The target is the bacterial CRISPR-associated endoribonuclease Cas2.

Target sequence: MFYLVCFDIVDDSSRQKVAKALKGYGTRVQKSVFECPELTEKQFLKLKEKMEGLIDSGEDSVRYYRLCGQCLPQCELSGFGERPQKRNYKVL

Starting antibody Fv: VH: EVQLVQSGAEVKKPGASVKVSCKASGYNFLLGLMHWVRQAPGQGLEWIGYILPLFDTITYRRKFQGRVTMTADTSTSTVYMELSSLRSEDTAVYYCARRPQEGPETGWVYWGQGTLVTVSS VL: DVQVTQSPSSLSASVGDRVTITCRSSQSIIDVLGDDQLSWYLHKPGKAPQLLIYEASDRASGVPDRFSGSGSGTDFTLTISSLQPEDFATYYCQQSLNMPYTFGQGTKVEIK

All structures and effects on binding described here are computed predictions, not laboratory measurements.

## Candidate 1

Heavy glycine 103 changes to tyrosine and light aspartate 58 to serine (each chain is numbered sequentially). The glycine grazes target Thr40, and the aspartate forms a salt bridge with target Lys42. If these edits are made, the antibody is predicted to bind worse than its parent, the starting design. No reliable binding arrangement emerges, so either the added bulk or the lost charge could be responsible.

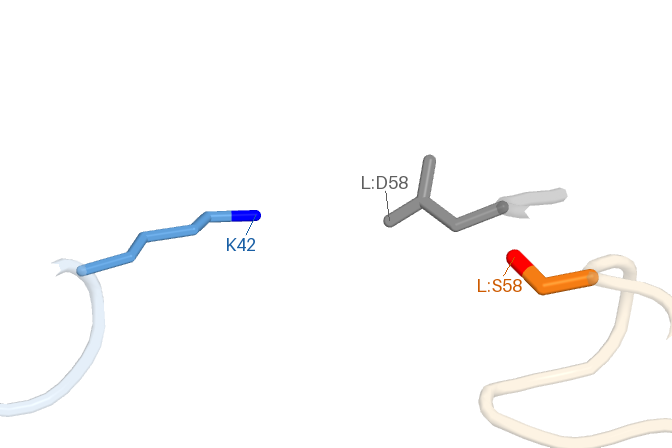
Light aspartate 58 to serine beside target Lys42, with the old side chain gray, the new one orange and the target blue. The close-ups each come from a single predicted structure, whose polar contacts are dashed; the text goes by what most predictions agree on, which may be fewer bonds.

## Candidate 2

The edit is heavy proline 104 to glutamate, where the proline lightly touches target Thr40. With this edit, the modelled complex stays about as stable as before, and the parent is retained. The glutamate hydrogen-bonds to target Thr40 and the backbone of Glu41 and Lys42. Nearby like charge on Glu41 may offset this gain, as may the loss of salt bridges to target Glu38 and Lys42.

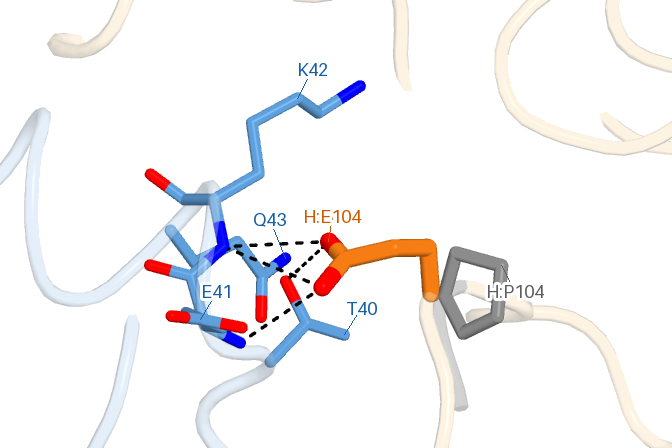
Heavy proline 104 to glutamate, with target Thr40, Glu41 and Lys42.

## Candidate 3

Heavy glycine 103 to tyrosine, beside target Thr40, is now tested alone. The predicted effect is unfavorable for binding. The tyrosine finds no lasting partner, the antibody shifts, and heavy Arg99 loses its hydrogen bond to the target Glu38 backbone. This loop position probably needs glycine's small size or flexibility.

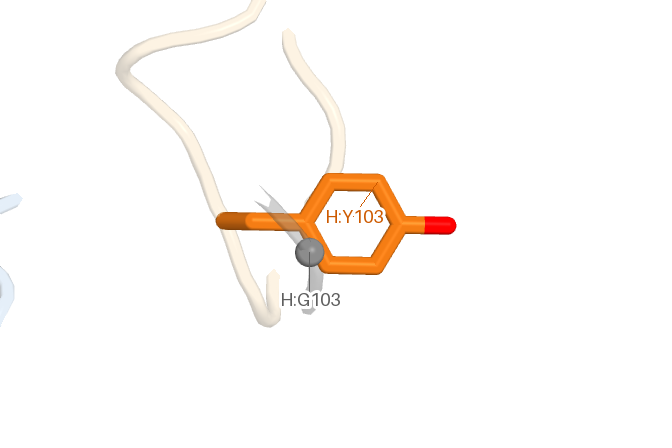
Heavy glycine 103 to tyrosine, with the old binder overlaid on the new pose and no target residue near enough to draw.

## Candidate 4

Heavy arginine 99 changes to leucine and light leucine 33 to tyrosine. The arginine holds target Glu38 by a salt bridge and a backbone hydrogen bond, while light Leu33 nestles among target Tyr25, Gln43, Lys46, Leu47 and Lys50. If both edits are made, binding is expected to be far worse. The antibody cannot be placed with confidence; lost polar bonds and crowding by the ring are both plausible causes.

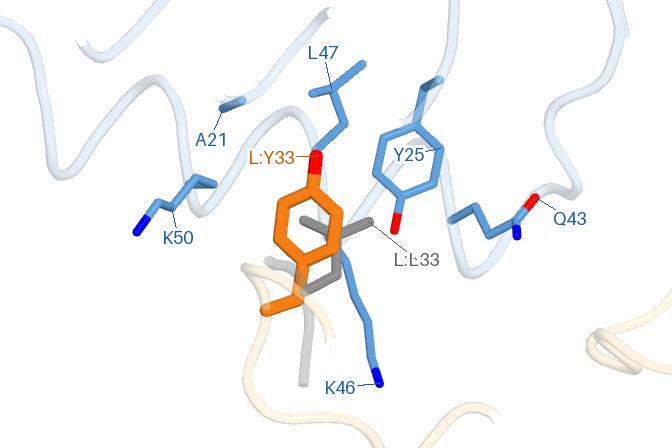
Light leucine 33 to tyrosine, with target Tyr25, Lys46, Leu47 and Lys50.

## Candidate 5

The heavy chain takes leucine 54 to phenylalanine, isoleucine 58 to proline and glycine 103 to proline. The leucine rests against target Phe2, the isoleucine has no stable contact, and the glycine skims target Thr40. Owing to these edits, the predicted complex weakens greatly. Its geometry is uncertain; the prolines may distort the backbone, but no edit is isolated.

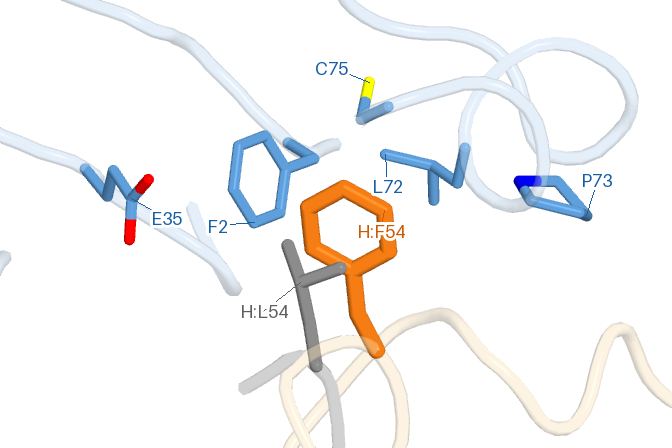
Heavy leucine 54 to phenylalanine, with target Phe2, Leu72 and Cys75.

## Candidate 6

Heavy leucine 31, which contacts target Phe2 and Leu72, changes to methionine. The computed effect is favorable for binding, and this candidate becomes the parent. The methionine lies against target Gly69 and Leu72, and heavy Thr57 gains contact with target Thr27. A flexible, unbranched chain may fit this helical surface better.

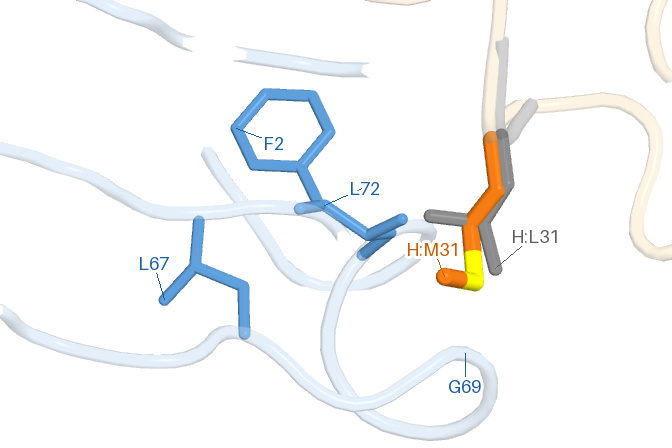
Heavy leucine 31 to methionine, with target Phe2, Gly69 and Leu72.

## Candidate 7

Heavy phenylalanine 55 changes to tyrosine and heavy glycine 103 to leucine. The phenylalanine covers target Cys75, Glu76 and Leu77, and the glycine grazes Thr40. If these edits are made, the antibody is predicted to bind far worse. The tyrosine leaves that patch to hydrogen-bond with target Glu35, while the leucine still only brushes Thr40. Lost packing and replacement of the glycine may both contribute.

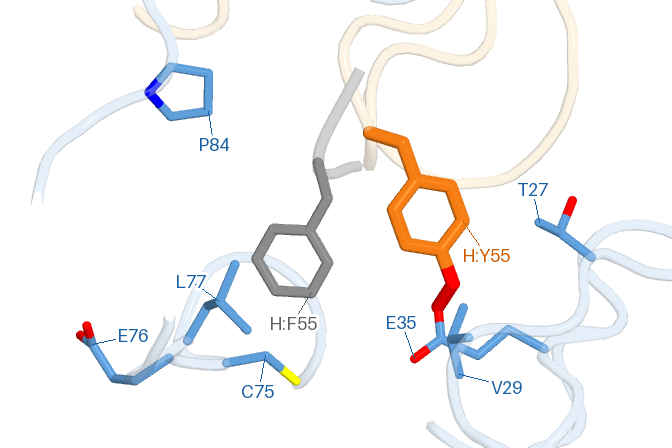
Heavy phenylalanine 55 to tyrosine, with target Glu35, Cys75, Glu76 and Leu77.

## Candidate 8

The edits are heavy leucine 54 to isoleucine, heavy proline 104 to glutamate and light proline 100 to isoleucine. The old residues respectively contact target Phe2, graze target Thr40 and lack a steady partner. Owing to this combination, the modelled complex strengthens, and all three edits pass into the parent.

Heavy Ile54 meets target Leu72 and Cys75, and heavy Glu104 hydrogen-bonds along target Thr40 to Lys42. The antibody shifts, bringing light Met99 onto target Gly24, Tyr25 and Gly26. Removing the adjacent light-chain proline may permit this contact, although that edit is not isolated.

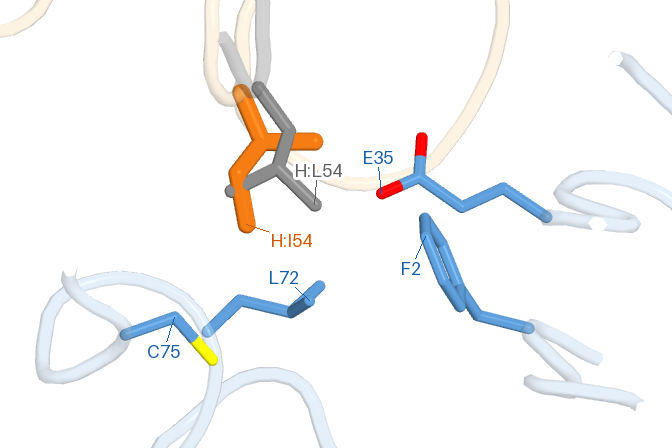
Heavy leucine 54 to isoleucine, with target Phe2, Leu72 and Cys75.

## Candidate 9

Heavy asparagine 28, hydrogen-bonded to the target Gly69 backbone, changes to aspartate. The predicted effect is roughly neutral for binding, and the parent stands. Aspartate keeps the contact but loses the hydrogen bond, which suggests that the bond contributes little.

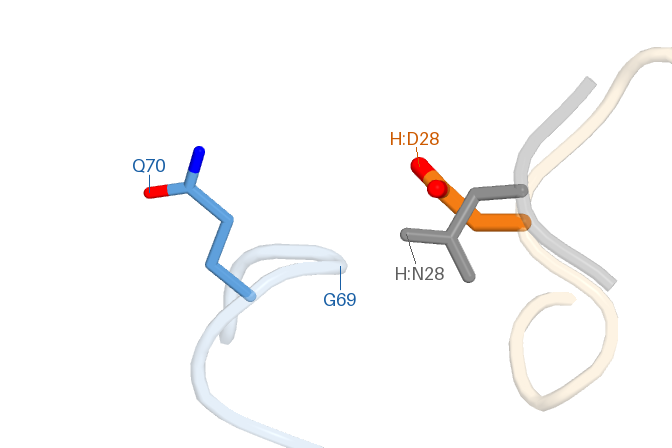
Heavy asparagine 28 to aspartate, with target Gly69 and Gln70.

## Candidate 10

Heavy asparagine 28 changes to serine and heavy methionine 31 back to leucine. Both old residues touch target Gly69, and the methionine also meets Leu72. If both edits are made, binding is expected to worsen. The serine loses hold of Gly69, whereas the leucine keeps the methionine's partners. The lost contact may matter, and candidate 6 suggests that the reversion also carries a cost.

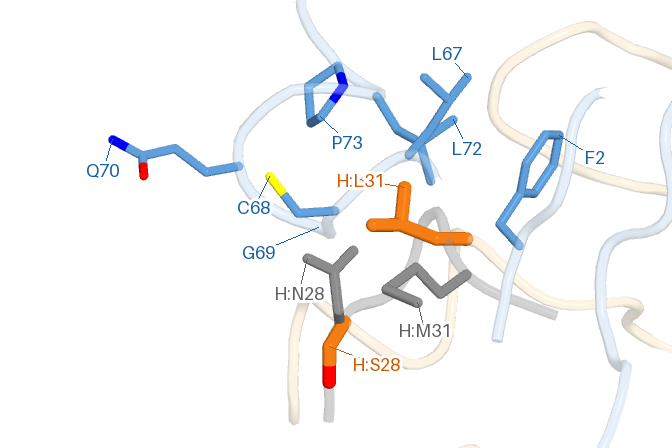
Heavy methionine 31 to leucine and asparagine 28 to serine, with target Gly69 and Leu72.

## Candidate 11

Heavy isoleucine 58, which has no persistent target contact, changes to valine. Following this edit, the predicted complex holds about as before, and the parent is kept. Valine is likewise unengaged, so the missing methyl group probably matters little.

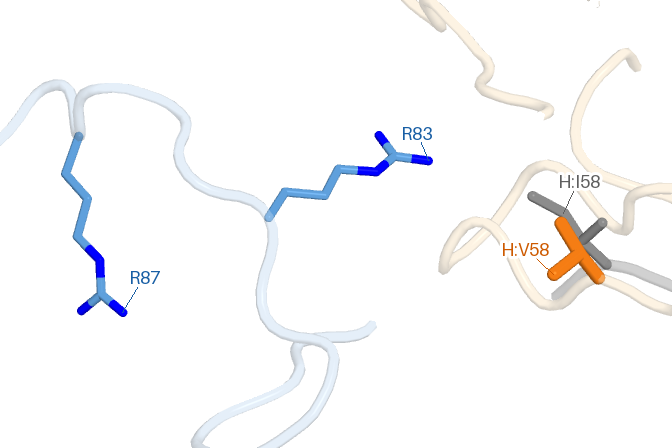
Heavy isoleucine 58 to valine, with target Arg83 and Arg87.

## Candidate 12

The heavy chain takes leucine 52 to isoleucine, phenylalanine 55 to valine and aspartate 56 to alanine. On the target, the leucine contacts Phe2 and Pro37, the phenylalanine covers Cys75 to Leu77, and the aspartate grazes Arg83. The computed effect is unfavorable for binding. The antibody shifts, and these positions retain only Pro37, plus a faint touch of valine on target Glu35. Reduced hydrophobic packing is a likely cause.

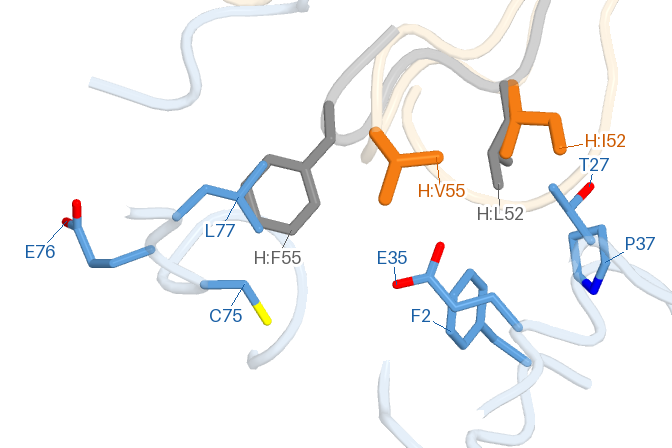
Heavy phenylalanine 55 to valine and leucine 52 to isoleucine, with target Phe2, Pro37 and Cys75 to Leu77.

## Candidate 13

Heavy methionine 34 changes to alanine and heavy isoleucine 54 back to leucine. The methionine has no stable target partner, while the isoleucine touches target Leu72 and Cys75. If these edits are made, the antibody is predicted to bind better, and this becomes the parent. Heavy Leu54 spans target Phe2 and Leu72, and heavy Ala34 stays out of contact. The gain may reflect leucine's fit or an indirect loop adjustment around the smaller alanine.

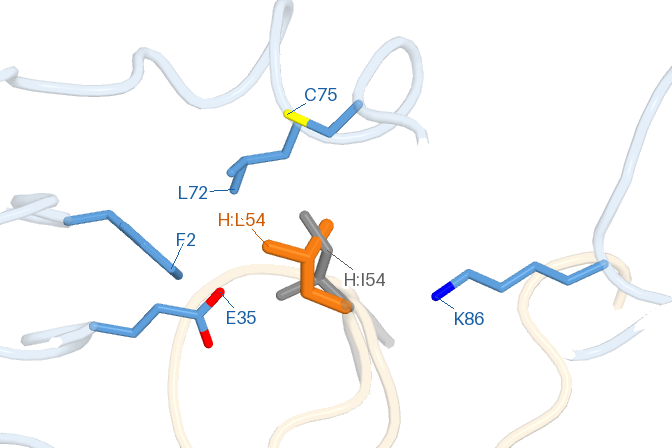
Heavy isoleucine 54 to leucine, with target Phe2, Leu72 and Cys75.

## Candidate 14

The edits are heavy phenylalanine 55 to tyrosine, heavy glutamate 104 to proline and light aspartate 35 to glutamate. The old residues engage target Cys75 to Leu77, Thr40 to Lys42, and Lys46, respectively. Owing to these edits, the modelled complex weakens. The tyrosine keeps its patch and adds backbone hydrogen bonds, and light Glu35 pairs with target Lys42 and Lys46. Proline, however, forfeits the hydrogen bonds of heavy Glu104, which may outweigh those gains.

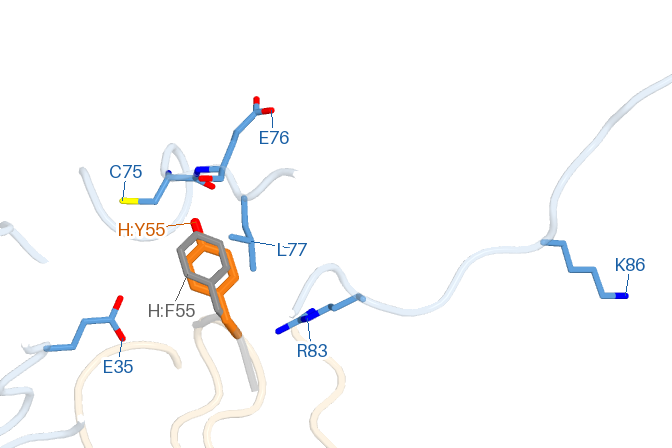
Heavy phenylalanine 55 to tyrosine, with target Cys75, Glu76 and Leu77.

## Candidate 15

Heavy leucine 54 changes to glutamine, heavy aspartate 56 to tryptophan and light valine 32 to tryptophan. On the target, the leucine contacts Phe2 and Leu72, the aspartate pairs with Arg83, and the valine touches Ala21. The predicted effect is unfavorable for binding. The glutamine hydrogen-bonds to the Leu72 backbone but leaves Phe2. Heavy Trp56 lies against target Arg83 and Gln85, and light Trp32 against target Lys17, Lys20 and Ala21. These contacts apparently cannot replace the salt bridge and leucine's nonpolar fit.

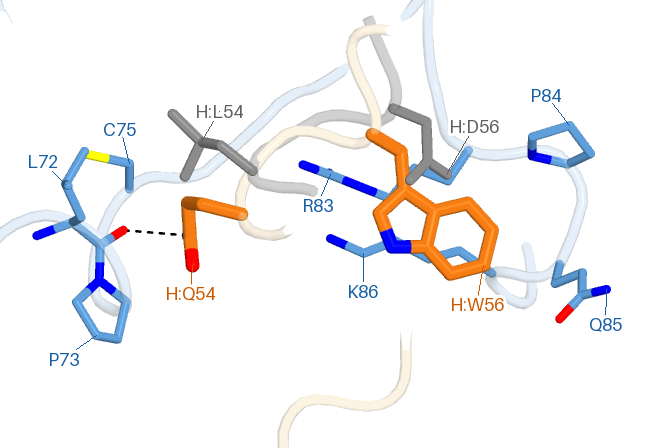
Heavy leucine 54 to glutamine and aspartate 56 to tryptophan, with target Leu72, Arg83 and Gln85.

## Candidate 16

Heavy threonine 57 changes to tyrosine, light leucine 33 to phenylalanine and light aspartate 35 to glutamate. On the target, the threonine touches Thr27, the leucine sits among Tyr25, Lys46, Leu47 and Lys50, and the aspartate pairs with Lys46. If these edits are made, binding is expected to be worse. Both light positions keep their partners, while the tyrosine moves to target Val29. Heavy Asp56 loses its salt bridge to target Arg83, which may explain part of the decline.

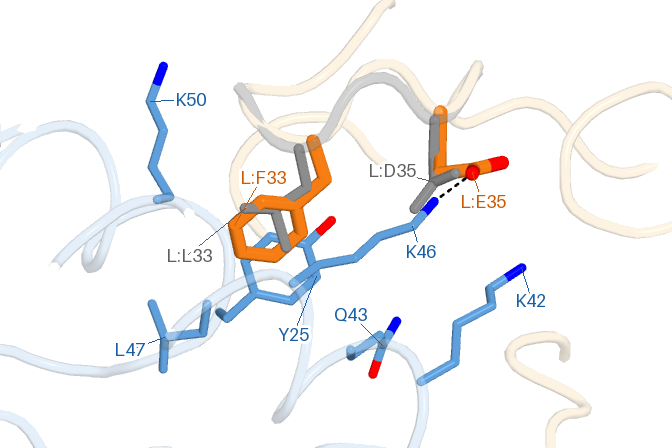
Light leucine 33 to phenylalanine and aspartate 35 to glutamate, with target Tyr25, Lys46, Leu47 and Lys50.

## Resulting design

Candidate 13 is the best overall and is predicted to bind far better than the start. It carries heavy leucine 31 to methionine, methionine 34 to alanine and proline 104 to glutamate, plus light proline 100 to isoleucine.

Final sequence: VH: EVQLVQSGAEVKKPGASVKVSCKASGYNFLMGLAHWVRQAPGQGLEWIGYILPLFDTITYRRKFQGRVTMTADTSTSTVYMELSSLRSEDTAVYYCARRPQEGEETGWVYWGQGTLVTVSS VL: DVQVTQSPSSLSASVGDRVTITCRSSQSIIDVLGDDQLSWYLHKPGKAPQLLIYEASDRASGVPDRFSGSGSGTDFTLTISSLQPEDFATYYCQQSLNMIYTFGQGTKVEIK

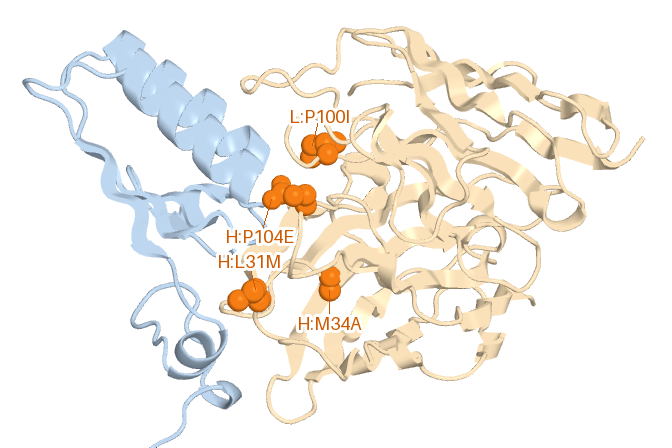
The final complex, with the target pale blue, the binder pale orange and side chains that differ from the start as orange spheres.

The predictions favor hydrophobic heavy-chain residues over target Phe2, Pro37 and Leu72: leucine at 30, 33, 52 and 54, and methionine at 31, the only edit to help on its own. They also favor heavy Phe55 across target Cys75 to Leu77, and aliphatic light Leu33 and Met99 around target Tyr25.

Polar contacts complete the modelled interface. Heavy Arg99 hydrogen-bonds to target Glu38, heavy Glu104 to target Thr40 through Lys42, and light Asp31 to target Tyr25. Heavy Asp56 and light Asp35 supply negative charge for target Arg83 and Lys46, while asparagine or aspartate at heavy 28 reaches target Gly69.

The predictions argue against bulk at heavy Gly103. Less certainly, because the evidence comes from combined edits, they also disfavor replacing heavy Phe55, Asp56 or Arg99, placing aromatic rings at light 33, and putting glutamine or phenylalanine at heavy 54.